Side-chain replacements in a minibinder against RecU

The target is the Holliday junction resolvase RecU from Mycoplasmatota.

Target sequence: MYKNRGMLLETIINQTIDYYTYNHIAFIEKKGLPIKFSNITSKENKLLLSNAFVYKRSTVDYIGCYKGRFIAFEAKSTNESFLASGNIKEHQKNYLKEIDKNGGIAFLIVFFGLYDEFYLLMYSDFMKIESKNQYRYEWIKKIGKRIPLTFPGIIDFLPYIDF

Starting binder sequence: MFSADEIERIFLRFFAILHPDVDPEVYRESKRKAEKVVESDEELKKMFEEAVKIAEEETDPEKKREKARELLVEIYKYLKEKER

All structures and outcomes described here are computed predictions, and none has been checked by experiment.

Predicted binding verdict for p.Tyr76Val in the binder: steady. Tyr76, in the fourth helix, packs against target Phe151, and the smaller valine keeps that contact, which suggests that a nonpolar surface suffices here without a ring or hydroxyl. The starting design remains the parent, the best design so far, on which the next variant is built.

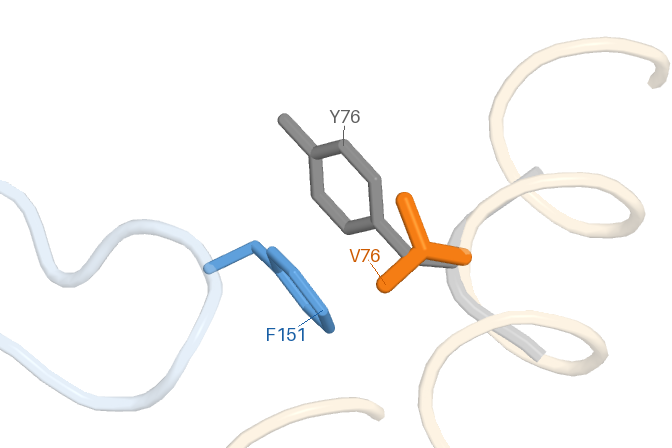
Close-up of p.Tyr76Val beside target Phe151, with the old side chain in gray, the new one in orange and target residues in blue. Only one of the repeated predictions is pictured each time, with dashes for its possible hydrogen bonds; the text goes by what most predictions agree on, which may be fewer bonds.

As far as binding the target goes, p.Phe15Trp + p.Asp23Asn is predicted to be detrimental. Phe15, in the binder's first helix, lies against target Leu8, Thr11, Ile12, Gln15 and Gly153. Tryptophan loses Gln15 but donates a hydrogen bond to the backbone of target Pro152, while Asn23, in a loop, exchanges a marginal contact with target Asn4 for a backbone hydrogen bond to Gly6. The larger ring may fit less well despite these new bonds, though either replacement could be responsible. The parent stays.

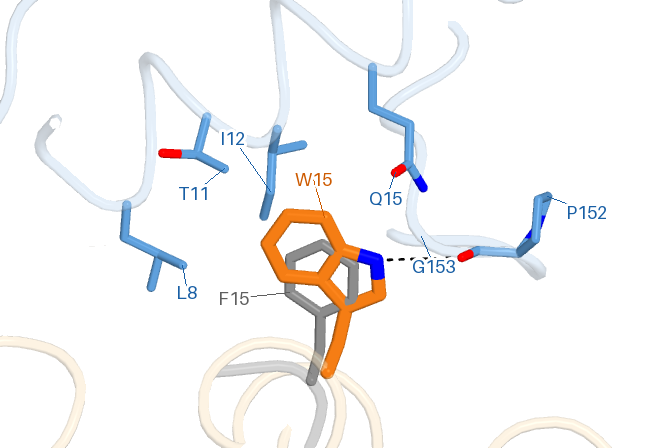
Close-up of p.Phe15Trp with target Leu8, Thr11, Ile12, Gln15, Pro152 and Gly153.

In simulations of the complex, the p.Phe11Leu variant is predicted to bind less favorably than the parent and is set aside. Phe11, also in the first helix, rests on target Phe151 and Pro152, whereas leucine only grazes Leu149. Hydrophobic character alone is apparently insufficient: this loop seems to need the reach and flat face of an aromatic ring.

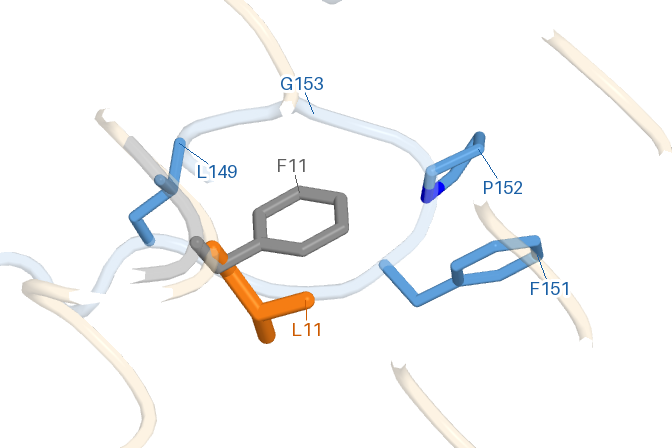
Close-up of p.Phe11Leu with target Leu149, Phe151, Pro152 and Gly153.

Predicted binding verdict for p.Glu8Arg + p.Arg13Gln: greatly worsened. In the parent's first helix, Glu8 forms a salt bridge with target Arg146 and packs against Pro148, while Arg13 pairs with target Asp116. The variant cannot be placed on the target with confidence, so its contacts are unknown. Reversing one charge and removing another plausibly spoils the electrostatic match, and the pair is discarded.

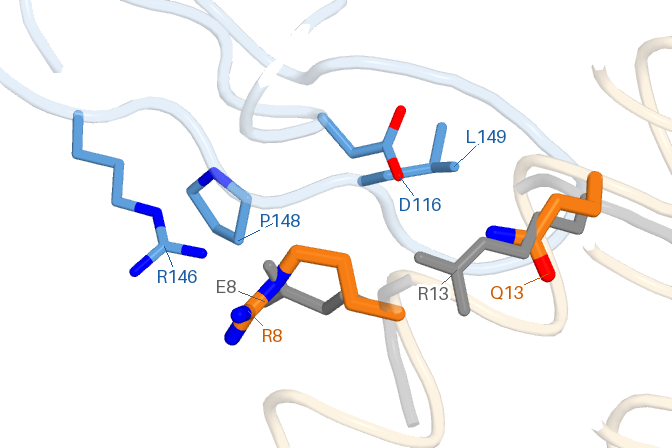
Close-up of p.Glu8Arg + p.Arg13Gln with target Asp116, Arg146, Pro148 and Leu149.

For binding to RecU, p.Lys33Tyr is expected to be detrimental. From the second helix, Lys33 makes a salt bridge with target Asp116 and a hydrogen bond to the backbone of Gly113; tyrosine makes no lasting contact. Binder Arg9 shifts from target Glu117 to Asp116 and the backbone of Leu114, apparently without making up the loss. A flexible, positively charged side chain seems to suit this site, and Lys33 is retained.

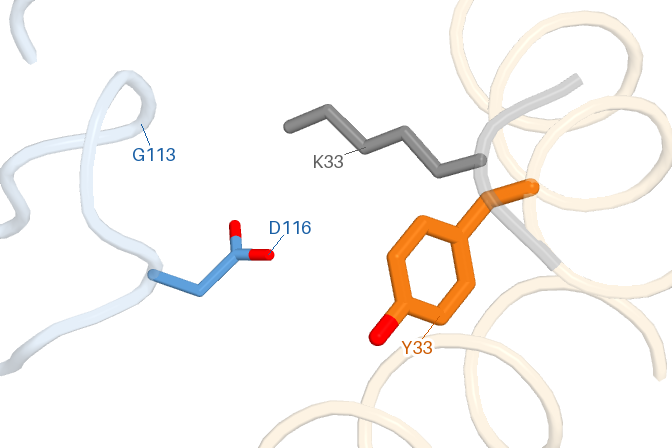
Close-up of p.Lys33Tyr with target Gly113 and Asp116.

In the modelled complex, the p.Glu8Arg + p.Phe11Gln variant is expected to bind far less favorably than the parent. Arg8 still packs against target Pro148 but brings a positive charge near Arg146, where there was a salt bridge. Polar Gln11 only brushes target Leu149 and Phe151, and binder Lys33 loses its bond to Gly113. Repulsion and lost ring packing probably both contribute, and neither replacement is kept.

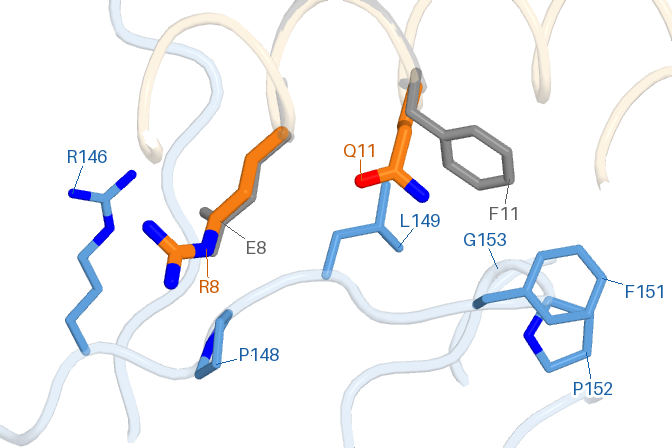
Close-up of p.Glu8Arg + p.Phe11Gln with target Arg146, Pro148, Leu149, Phe151, Pro152 and Gly153.

Predicted binding verdict for p.Glu8Phe + p.Arg9Asn: greatly worsened. The pair removes the charges behind two neighboring salt bridges, from binder Glu8 to target Arg146 and from binder Arg9 to target Glu117. No reliable binding position emerges, so it is unclear whether the bulky ring, the short amide or the lost charges matter most. The parent is unchanged.

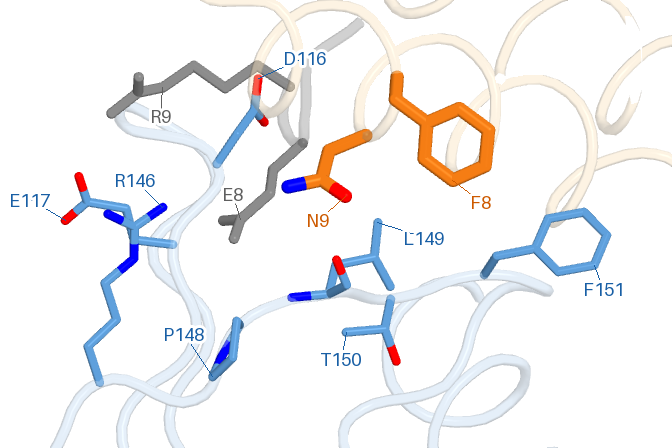
Close-up of p.Glu8Phe + p.Arg9Asn, laid onto the parent's pose, with target Asp116, Glu117, Arg146 and Pro148 through Phe151.

Where binding is concerned, p.Ser30Gly + p.Val73Ala is predicted to be beneficial. Position 30, in the second helix, has no persistent target contact before or after. In the fourth helix, Ala73 packs against target Phe151 as valine did, and binder Phe11 gains a contact with target Gly153. A smaller side chain may let the target loop settle closer, but the two replacements cannot be credited separately. This variant becomes the parent.

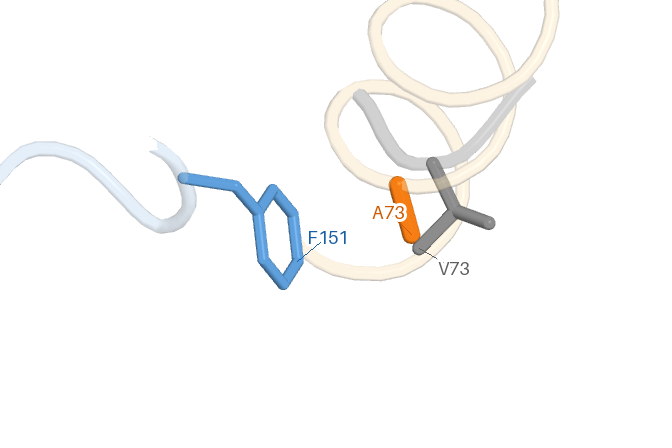
Close-up of p.Val73Ala with target Phe151.

In simulations, the p.Val26Ala variant is predicted to bind more favorably than its parent. Val26, in the second helix, packs against target Leu8. Alanine only just reaches that leucine, but Val22, in the preceding binder loop, now packs against it. Trimming one side chain seems to make room for another, and the replacement is carried forward.

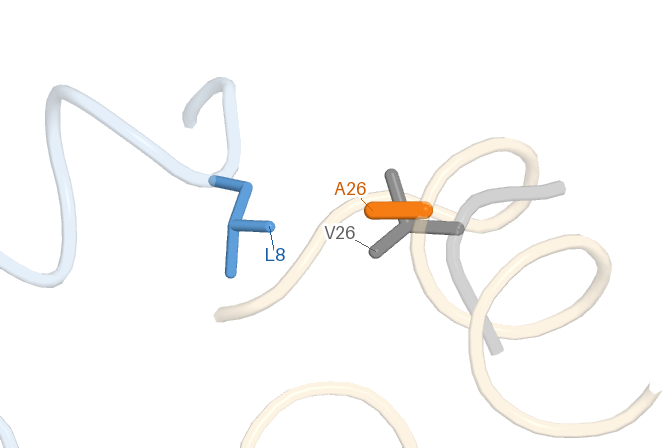
Close-up of p.Val26Ala with target Leu8.

Predicted binding verdict for p.Leu12Ile + p.Phe15Leu: worsened. In the first helix, Leu12 touches target Leu8, Phe111, Asp116, Phe118 and Leu149, but isoleucine, branched closer to the backbone, keeps only Asp116 and Leu149. Leu15 reaches just target Ile12 and Leu149, giving up most of the ring's partners, and binder His19 loses its hydrogen bond to target Gln15. Shape appears to matter as much as hydrophobicity on this patch, and the pair is dropped.

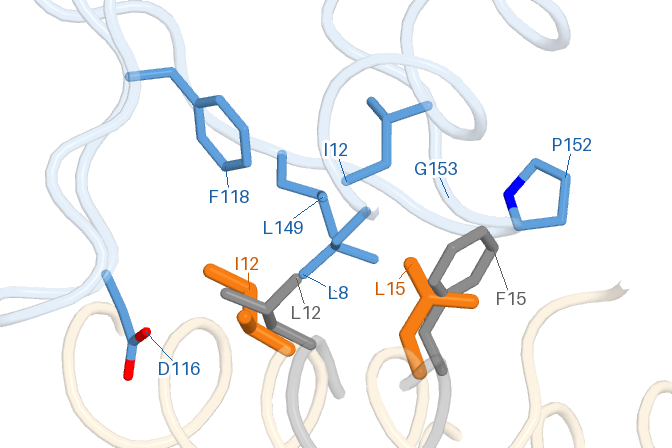
Close-up of p.Leu12Ile + p.Phe15Leu with target Leu8, Ile12, Asp116, Phe118, Leu149, Pro152 and Gly153.

As far as binding the target goes, p.Ala16Ile + p.Ala73Leu is computed to be detrimental. Ile16, in the first helix, packs against target Leu8, which alanine scarcely reached, and Leu73 maintains the contact with target Phe151. Binder Arg69 gains contacts with target Phe151 and Pro152, but Leu12 loses target Leu8, Phe15 loses Thr11, and Arg9 loses a hydrogen bond to the backbone of Tyr115. The added bulk may displace the first helix, so the parent keeps both alanines.

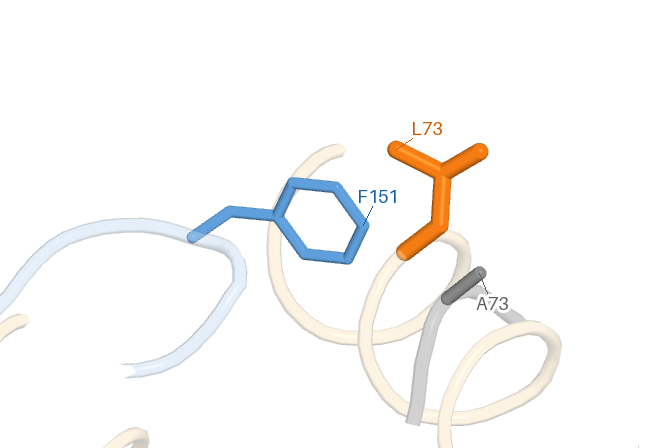
Close-up of p.Ala73Leu with target Phe151.

In the simulated complex, the p.Arg9Lys + p.Pro61Asp variant is predicted to bind more favorably than the parent. Like arginine, Lys9 bonds to the backbone of target Tyr115 and pairs with Glu117 while lying near the like charge of Arg146; it also packs against Asp116 and Glu117. Position 61, in the fourth helix, has no stable target contact in either form. The slimmer lysine may nestle better along the acidic residues, although an indirect effect of Asp61 is possible. Both replacements pass into the new parent.

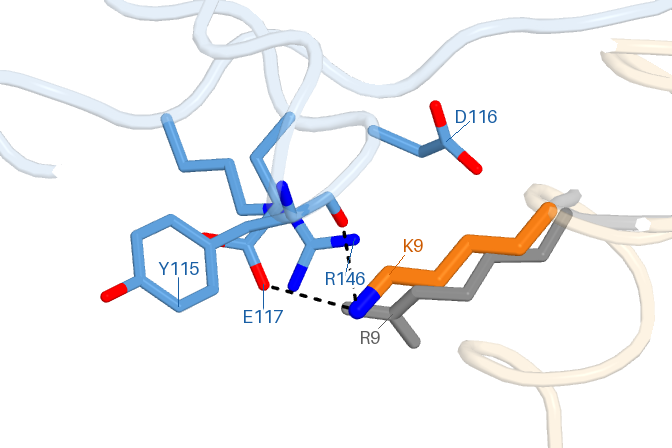
Close-up of p.Arg9Lys with target Tyr115, Asp116, Glu117 and Arg146.

Predicted binding verdict for p.Glu8Ser: steady. Serine gives up the salt bridge to target Arg146 and the packing against Leu149, but retains the Pro148 contact and a hydrogen bond to the Leu149 backbone. Binder Phe11 and Tyr76 both gain contacts with target Thr150. The salt bridge thus appears dispensable in this parent, so the earlier losses may owe more to arginine or phenylalanine at position 8, or to their accompanying replacements. With no gain, Glu8 stays.

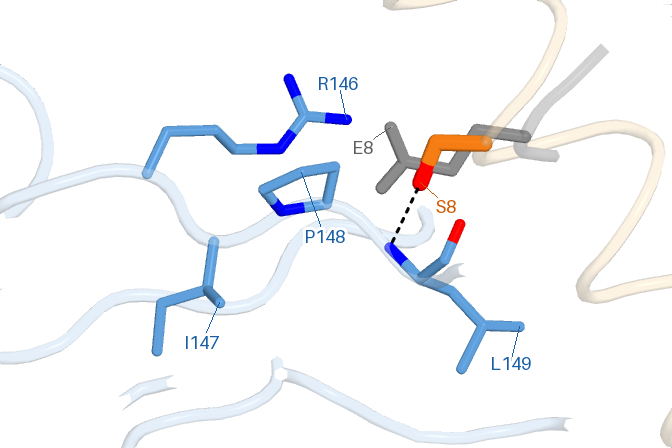
Close-up of p.Glu8Ser with target Arg146, Ile147, Pro148 and Leu149.

For binding to the target, p.Phe11Met + p.Lys33Leu is predicted to be strongly detrimental. Methionine only skims target Leu149 and Phe151, where the ring packed against both and against Pro152. Leucine forfeits the lysine's bonds to target Gly113 and Asp116, and binder His19 and Val22 lose their contacts with the target helix. The result agrees with the earlier single replacements at both positions, and the parent stands.

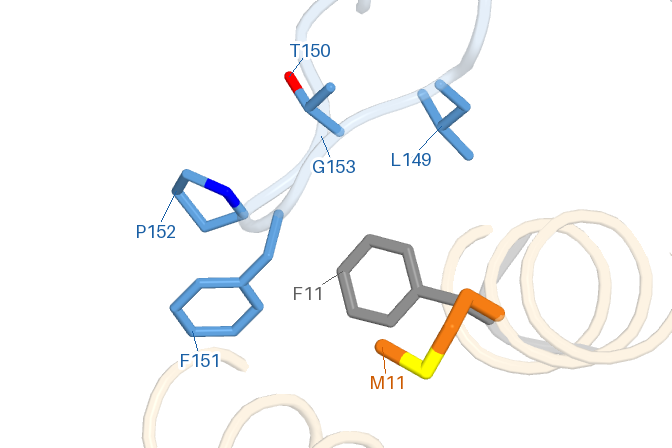
Close-up of p.Phe11Met with target Leu149, Thr150, Phe151, Pro152 and Gly153.

In simulations, the p.Ala16Met + p.Tyr76Leu variant is expected to bind about as favorably as the parent and is not adopted. Met16 packs against target Leu8, which alanine hardly touched, and Leu76 preserves the contact with target Phe151. Binder Arg69 gains target Phe151 and Pro152, while Val22 and Asp23 lose target Leu8 and Met7, respectively. These shifts may offset one another.

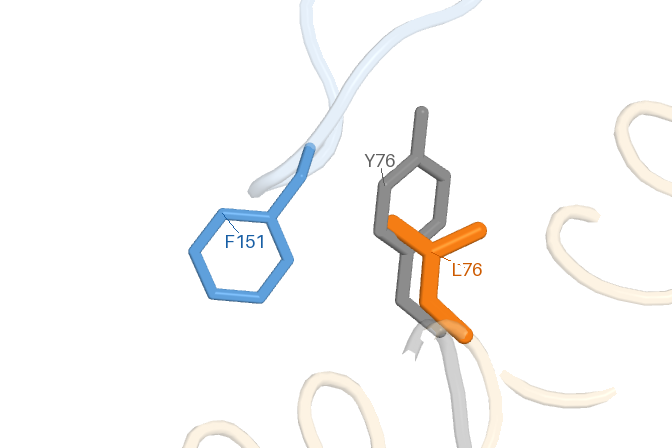
Close-up of p.Tyr76Leu with target Phe151.

The best design overall carries p.Arg9Lys + p.Val26Ala + p.Ser30Gly + p.Pro61Asp + p.Val73Ala. It is predicted to bind far more favorably than the starting design, with a confidently modelled interface.

Final binder sequence: MFSADEIEKIFLRFFAILHPDVDPEAYREGKRKAEKVVESDEELKKMFEEAVKIAEEETDDEKKREKARELLAEIYKYLKEKER

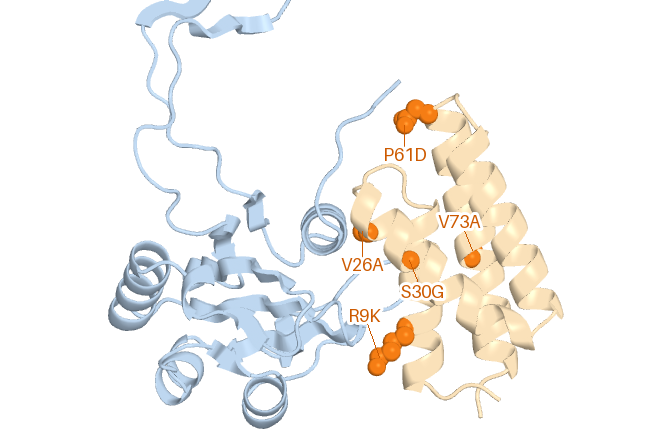
The whole final complex, with the target in pale blue, the binder in pale orange and side chains that differ from the start as orange spheres.

The predictions favor a binder whose first helix carries a closely fitted hydrophobic core: Phe11 against target Leu149, Phe151 and Pro152, Leu12 against target Leu8, Phe111 and Phe118, and Phe15 along the target helix from Leu8 to Gln15. Every variant that alters these residues fares worse, although only position 11 is changed alone. Beside this core, the predictions favor positive side chains facing target Asp116 and Glu117, with lysine at binder positions 9 and 33 and arginine retained at 13. Position 8 accepts glutamate or serine, while arginine or phenylalanine there appears only in much poorer variants.

At the margins, the models favor alanine at binder position 26 and, on evidence from paired replacements, at 73, while position 76 tolerates tyrosine, valine or leucine against target Phe151. They argue against losing the ring at 11 or the lysine at 33, placing further positive charge at position 8 beside target Arg146, and adding bulk that gains peripheral contacts at the expense of the core.